# Recognizing a helix and strand edge on a UspA domain

A binder for this UspA domain-containing protein from Pseudomonadota faces a mixed surface. A helix rich in glycine and alanine offers few side chains to grip, while the adjoining loop and strand place hydrophobic groups beside charge and polar backbone. The problem is to cover the nonpolar parts without leaving polar groups stranded.

Target sequence: MRTYLVIVDETEEAALALRFAARRAAATGGGVQLLALVPKQAFNAFGGVQATIEQEARDRAEVLANGAAGSVLSDAGRMPKIGVRVGDAKTEVTAYLKDHPEVSALVLGAAKEGNPGPLVTHFSASPGSLPCPMIVVPGGMDPDRLDALS

Starting binder, 91 residues: GDDDDDDDEERRLRRSFREDLRRAKRMLRNKVRTDPAAAIKLAEKAREVLLEEYGGNPELLARIEKVIAALLKLFRRELRRRRRRRGRRRR

The predicted pose of the binder on its target:
């Protein structure tokens, strides 16, 4: 069984990566896992206030991930798993992959122009740090072409 | 144990079902807030997917049908309420 990990955000390239992964999972009888990443707040507050701010940020990330999960269900007929992690993006993705050895591929979207993104840049520069293959989906790819290839 | 393997498999199936059903309900409640018509379509799709995975177990099948039917009823009422408000304003 093939399990694809997709990072959820609001970028166009992330939506293309999600669509690619969902279609591949459907074609292979595999699964999709969604990971939403919340940046750590560098804030020196009373413990109760900081815990509330962090919980609200996690709740908002979960709402975003639930929207992405609805797209996976409607477009590919797969019930995804959802995770939310707080911290540095590359650190948390690495930790997630170690915690989830069932993940068989990390699927990332690369921005159409300019810097492809911090995760693509980081993992391309240090591929030995990954416990599984990485698939990079170009931003701006024609949706019909993406569908034909997935 | 000779019967322990069957009990463990049943527990894993029921845990997987509870997790998937919880996720489906959260997805659908999130969607109905913004688009009840789309939430209805998504609920019908969720029913198909859950029945494919769990429909071989009669107890889980019945629970899927009951939960999804209740959600569809609520979502259709919400859709009618929004259409009535728009209809009165346009007439």
């Amino acid at each position: 069984m093939r399990t694809y990990l997709v990072i959820v955000d609001e970028t166009e390239e992330a939506a293309l990566a999600l669509r690619f992964a969902a279609r591949r999972a459907a074609a292979t009888g595999g699964g999709v896992q969604l990971l939403a990443l919340v940046p750590k707040q560098a804030f020196n507050a009373f413990g109760g206030v900081q815990a509330t701010i962090e919980q609200e940020a996690r709740d908002r990330a979960e709402v975003l991930a639930n929207g992405a999960a609805g797209s996976v269900l409607s477009d590919a007929g797969r019930m995804p798993k959802i995770g939310v992690r707080v911290g540095d993006a590359k650190t948390e993705v690495t930790a997630y992959l170690k915690d989830h050895p069932e993940v068989s591929a990390l699927v990332l979207g690369a921005a159409k122009e300019g810097n492809p993104g911090p995760l693509v840049t980081h993992f391309s520069a240090s591929p030995g740090s990954l416990p599984c293959p990485m698939i990079v989906v170009p931003g701006g790819m024609d949706p019909d072409r993406l569908d034909a290839l997935s | 144990g000779d019967d322990d393997d069957d009990d463990d498999e049943e527990r894993r199936l029921r845990r997987s079902f509870r997790e998937d059903l919880r996720r489906a309900k959260r997805m659908l409640r999130n969607k109905v807030r913004t688009d009840p018509a789309a939430a209805i379509k998504l609920a019908e799709k969720a029913r198909e997917v859950l029945l494919e995975e769990y429909g071989g177990n009669p107890e889980l099948l019945a629970r899927i049908e009951k939960v999804i039917a209740a959600l569809l009823k609520l979502f259709r009422r919400e859709l009618r309420r929004r259409r009535r408000r728009r209809g009165r304003r346009r007439r």

All structures and outcomes here come from computation, with no laboratory measurement behind them. The binder meets the site with two helices. Each trial makes its replacements in the baseline, the best binder so far; replaced residues always belong to the binder, and their contact partners to the target.

## The helix face and its charged rim

Trial 1 is E19A/M27Q. In the binder's first helix, Glu19 has no lasting partner, while Met27 lies against the target's Ala69, Gly70 and Leu73. Predicted binding deteriorates sharply, and the variant cannot be placed reliably. Glutamine may be too polar for this patch, where its amide would shed water with little compensation.

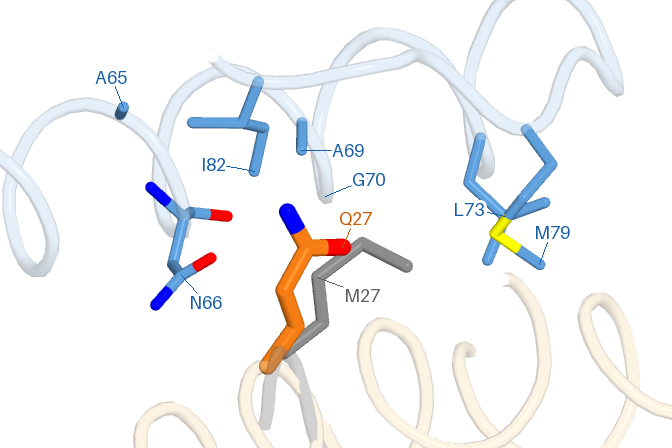
M27Q, laid onto the baseline pose near the target's Ala69, Gly70 and Leu73, with the old side chain gray, the new one orange and target residues blue. These views use one predicted model apiece and draw its polar contacts as dashes; only those that persist from model to model count as bonds in the text.

Trial 2 is R23Q/V49I. Arg23 rests against the target's Lys81, and Val49, in the second helix, against Leu73 and Gly77. Against the baseline, the pair likely loses on binding. No dependable pose emerges, so lost contact at 23 cannot be distinguished from crowding at 49.

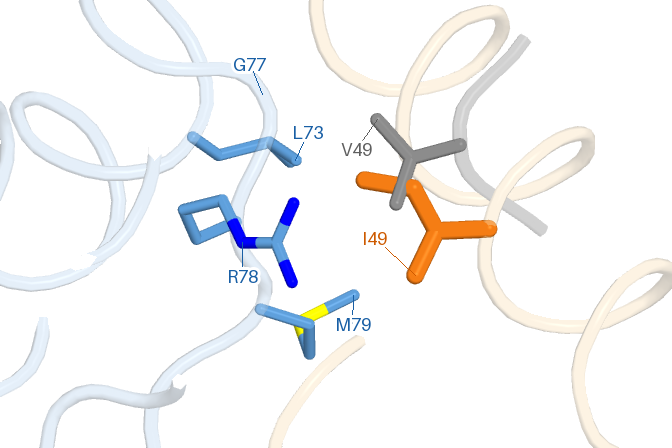
V49I beside the target's Leu73, Gly77 and Met79.

Trial 3, D20F/R26N, replaces two charged residues. Asp20 touches the target's Met79 and forms a salt bridge with Lys81; Arg26 forms another with Glu62. The variant is predicted to be a much poorer binder, with no settled position. Neither new side chain can form an ion pair, which plausibly contributes.

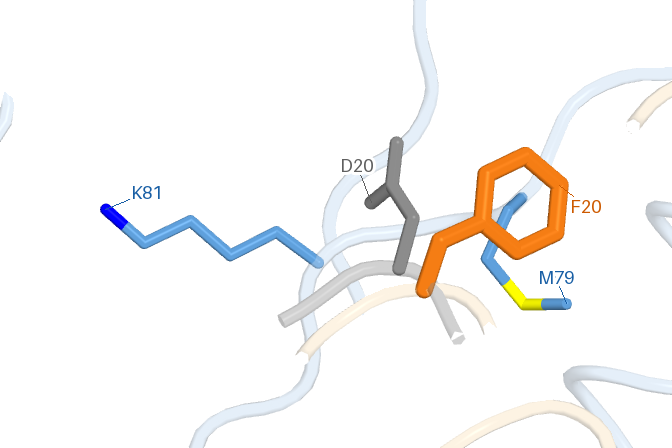
D20F beside the target's Met79 and Lys81.

Trial 4 is N30L/A46M. Asn30 grazes the target's Val63, Asn66 and Gly67, and Ala46 just reaches Leu73. The pair likely disfavors complex formation strongly, and the pose becomes uncertain. Light contact need not mean spare room: either larger side chain could hold the helices off the target.

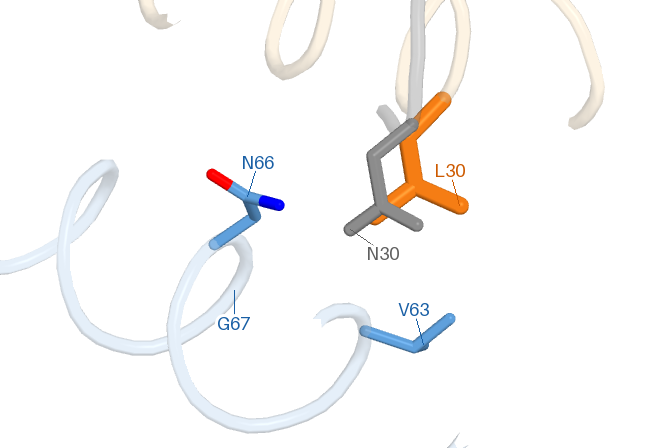
N30L near the target's Val63, Asn66 and Gly67.

## Around the target's Met79 and Lys81

Trial 5, M27F/L50F, introduces two aromatic rings. Met27 covers the target's Ala69, Gly70 and Leu73, and Leu50 leans on Met79. The predicted effect on target engagement is a large reduction, with no credible docking. Both positions remain hydrophobic, so the rigid bulk of phenylalanine is a reasonable suspect.

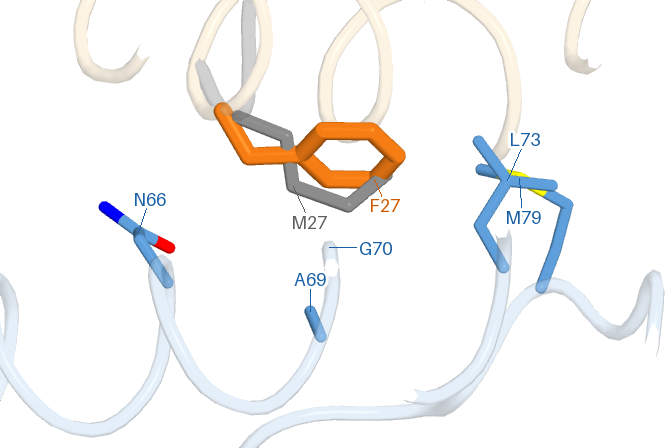
M27F near the target's Ala69, Gly70, Leu73 and Met79.

Trial 6 is D20E/L50F. Both original residues touch the target's Met79, and Asp20 also pairs with Lys81. Modelled binding falls steeply, and the arrangement is unresolved. Keeping the negative charge is not enough here; the longer acid may be misplaced, or the ring at 50 may crowd Met79.

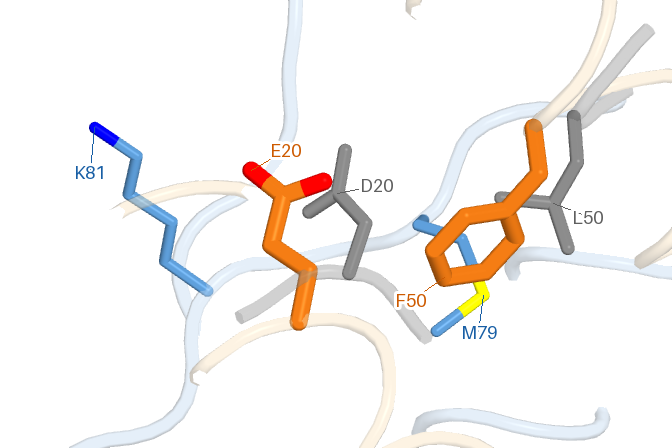
D20E/L50F beside the target's Met79 and Lys81.

Trial 7 is D20F/A24D. Ala24 adjoins the target's Met79, as does Asp20, the partner of Lys81. The variant likely loses to the baseline by a wide margin, and it finds no convincing pose. Moving the acid one helical turn probably sacrifices the salt bridge while pressing a charge against methionine.

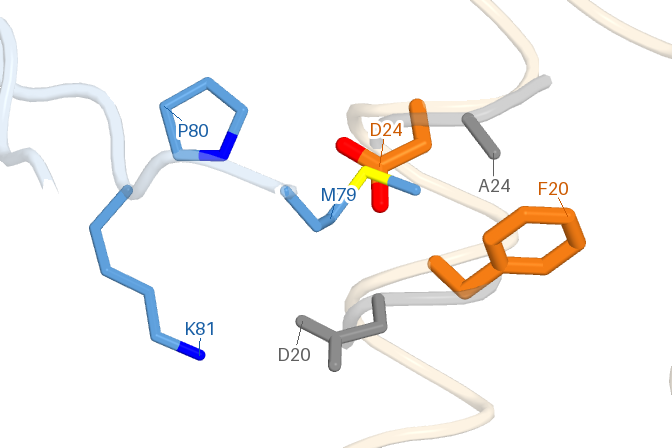
D20F/A24D, laid onto the baseline pose near the target's Met79, Pro80 and Lys81.

Trial 8 is E19F/R23F. Glu19 makes no persistent contact, and Arg23 lies along the target's Lys81. The replacements make a far poorer binder in the prediction, leaving its placement doubtful. Aromatic rings may suit this edge badly, since they cannot hydrogen-bond to its backbone as polar groups can.

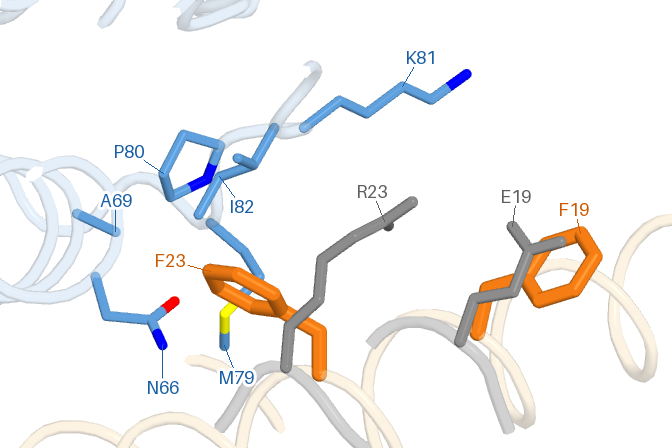
E19F/R23F near the target's Met79, Pro80, Lys81 and Ile82.

Trial 9, R23K/L50A, alters the residues touching the target's Lys81 and Met79, respectively. It likely weighs heavily against complex formation, and no trustworthy pose results. Lysine keeps the charge at 23, but alanine removes most of the hydrophobic side chain at 50, perhaps uncovering Met79.

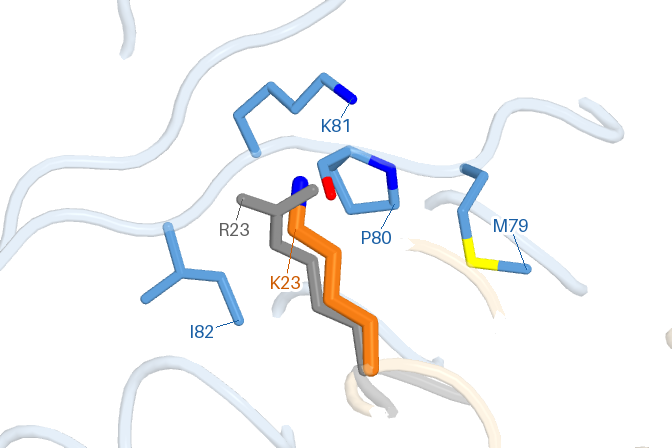
R23K, laid onto the baseline pose beside the target's Met79, Pro80, Lys81 and Ile82.

Trial 10 is D20A/R23E. Both original residues contact the target's Lys81, Asp20 through a salt bridge, and Asp20 also touches Met79. Predicted engagement is reduced relative to the baseline, and the geometry is unclear. An acid at 23 apparently does not substitute for one at 20, suggesting that placement matters as well as charge.

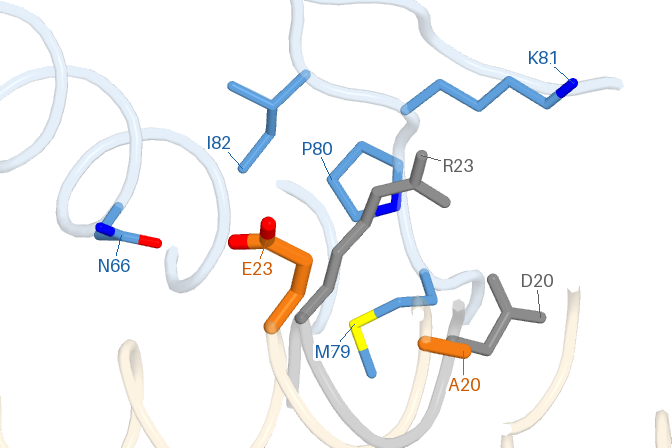
D20A/R23E near the target's Met79, Lys81 and Ile82.

## The Glu62 edge and the Ala69–Ser74 patch

Trial 11 is E19L/R26L. Glu19 lacks a regular partner, whereas Arg26 pairs with the target's Glu62. Predicted binding deteriorates. Leu19 also stays out of contact, and Leu26 only brushes Asn66. Trading a salt bridge for a glancing touch is the likeliest cause.

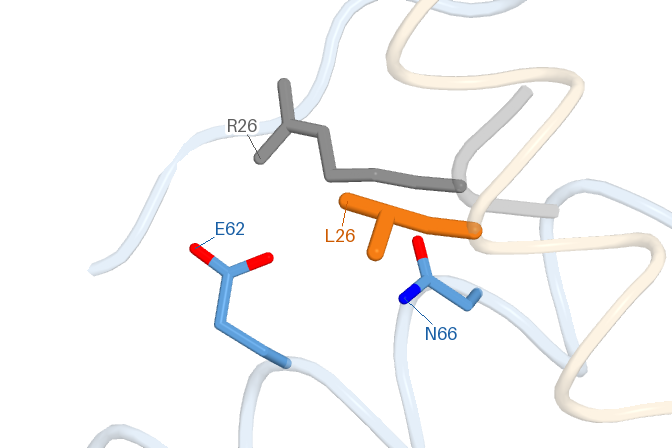
R26L near the target's Glu62 and Asn66.

Trial 12, L42R/K45S, changes the second helix. Leu42 sits against the target's Gly70, Leu73 and Ser74, and Lys45 also lies against Leu73. The pair likely loses heavily on binding, with no well-defined complex. Arginine brings charge to a largely nonpolar surface, and serine lacks lysine's long hydrocarbon stem, so both could weaken the cover over Leu73.

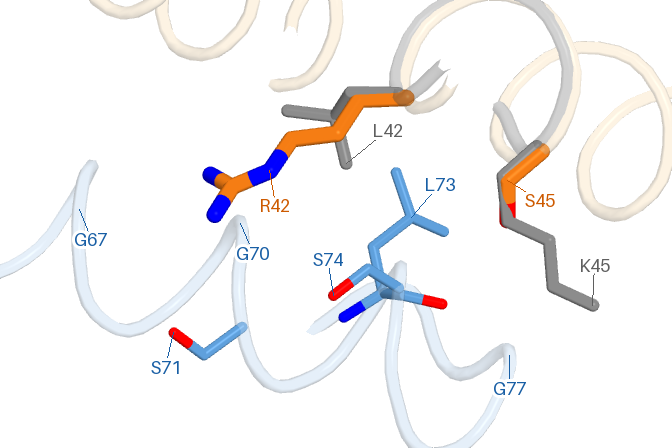
L42R/K45S, laid onto the baseline pose near the target's Gly70, Leu73 and Ser74.

Trial 13 is M27I/R89P. Met27 spans the target's Ala69, Gly70 and Leu73, while Arg89, in the binder's tail, has no stable contact. The variant is predicted to be a much better binder and becomes the baseline. Ile27 rests on Ala69, and Pro89 remains out of contact. A compact, less flexible hydrophobe may seat better on this shallow surface, although the shorter set of contacts does not explain the gain and the proline could contribute.

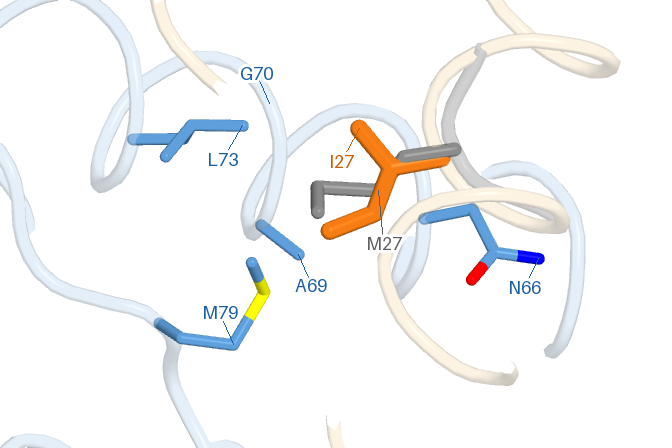
M27I near the target's Ala69, Gly70, Leu73 and Met79.

Trial 14 is I27T/L42I. Ile27 touches the target's Ala69, and Leu42 meets Gly70, Leu73 and Ser74. The pair likely disfavors the complex greatly, and its pose is unreliable. Threonine keeps isoleucine's branching but is smaller and polar, while isoleucine at 42 branches closer to the backbone than leucine; either could spoil the fit.

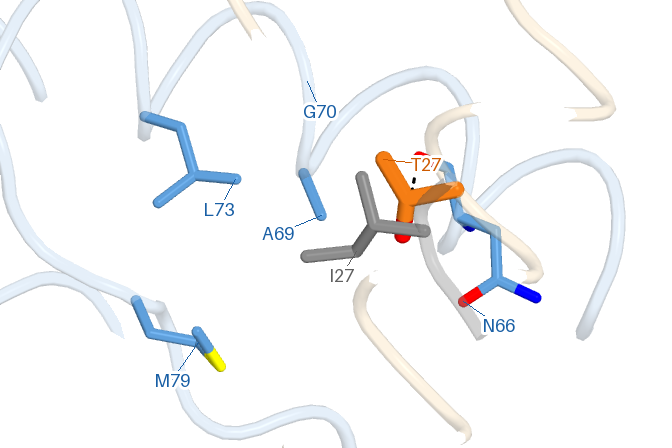
I27T near the target's Ala69, Gly70 and Leu73.

## The binder's amino terminus

Trial 15 is D3V/D4L. Neither Asp3, in the opening loop, nor Asp4, at the start of the first helix, holds on to the target. Predicted engagement is comparable to the baseline, which is retained. Val3 and Leu4 likewise find no partner, so the added hydrophobicity presumably has nothing to act on.

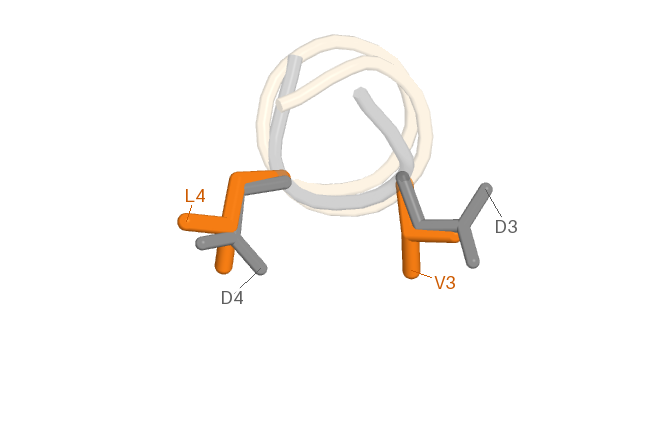
D3V/D4L, with no target residue close enough to draw.

## The strand edge and neighboring helix contacts

Trial 16 is R23N/K31R. Arg23 lies against the target's Lys81, and Lys31 has no consistent partner. Predicted binding improves, and both replacements are carried forward. Asn23 hydrogen-bonds to the backbone of Pro80 and touches Ile82, while Arg31 skims Gly67 and Gly70. The binder's Glu19 gains a salt bridge with Lys81, and Arg26 recovers its bridge with Glu62. A short amide may fit this backbone edge better than the larger residues tried at 23, glutamine included, though no trial isolates it.

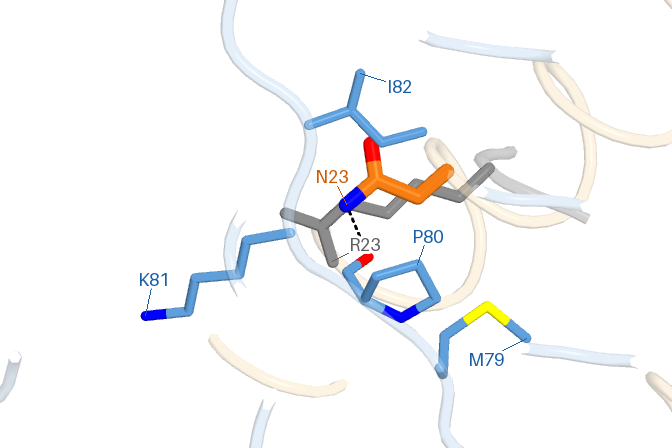
R23N beside the target's Pro80, Lys81 and Ile82.

Trial 17 is R33L/A46M. Arg33 lightly contacts the target's Val63, and Ala46 grazes Leu73 and Met79. Against the new baseline, the pair likely loses badly on binding and cannot be positioned with confidence. Methionine at 46 has now accompanied two large losses, hinting at a tight space, though each time with a second replacement.

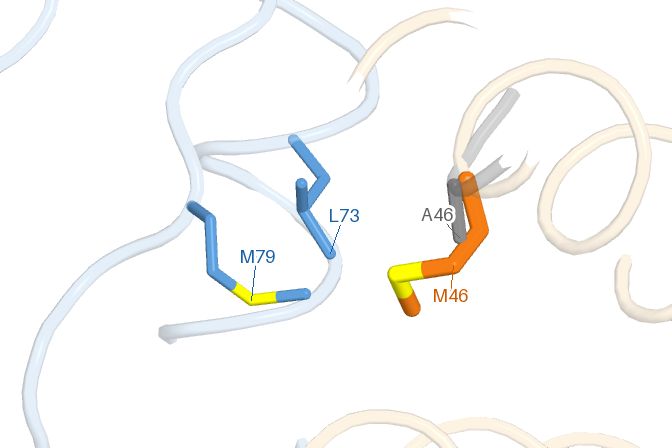
A46M near the target's Leu73 and Met79.

Trial 18 is A24L/N30H. Ala24 sits against the target's Met79, and Asn30 against Asn66. The variant is predicted to be a poorer binder. Leu24 and His30 keep those partners, and the target's Lys81 gains a hydrogen bond from Ser16 and a salt bridge from Asp20. However, the binder loses the Glu19 salt bridge, the Asn23 backbone hydrogen bond and Arg26's contact with Ile82. The added bulk may shift the first helix off the strand edge.

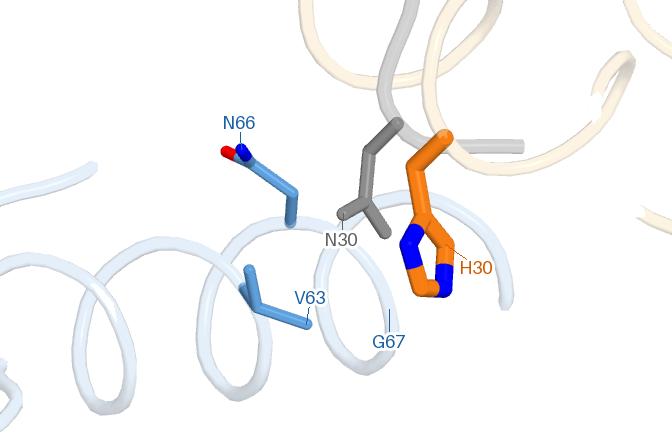
N30H near the target's Val63, Asn66 and Gly67.

## What this target asks of a binder

The best design is that of trial 16, carrying R23N/M27I/K31R/R89P. It is predicted to bind far better than the starting design, with a confidently modelled interface.

Final binder: GDDDDDDDEERRLRRSFREDLRNAKRILRNRVRTDPAAAIKLAEKAREVLLEEYGGNPELLARIEKVIAALLKLFRRELRRRRRRRGRPRR

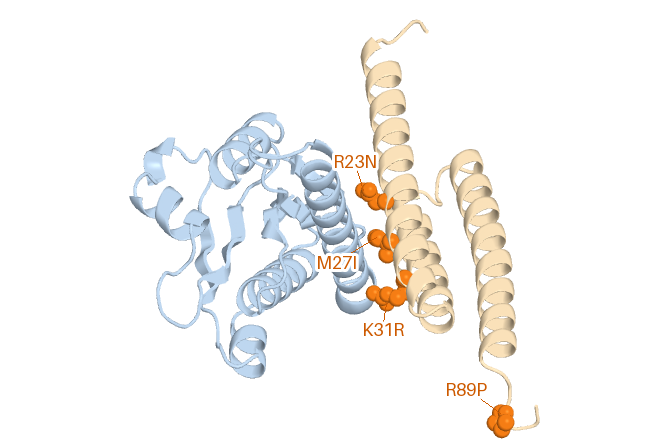
The final complex, with the target pale blue, the binder pale orange and side chains that differ from the start as orange spheres.

The predictions favor a close-fitting aliphatic center. The binder's Ile27 meets the target's Ala69, Leu73 and Ile82, while Leu42, Val49 and the stem of Lys45 complete the cover over Leu73. Ala24, Leu50 and Asp20 surround the target's Met79, and position 46 appears best kept small.

At the rim, they favor well-placed polar groups: an acid at binder position 19 for the target's Lys81, a short amide at 23 for the Pro80 backbone, and asparagine at 30 against Asn66. Arginine at 26 reaches both Glu62 and the backbone of Ile82.

Because every trial pairs two replacements, these preferences remain inferences. The predictions argue against aromatic rings at binder positions 20, 23, 27 and 50, polar or charged groups at 24, 27 and 42, extra bulk at 24, 30 and 46, and removing the charge at 26.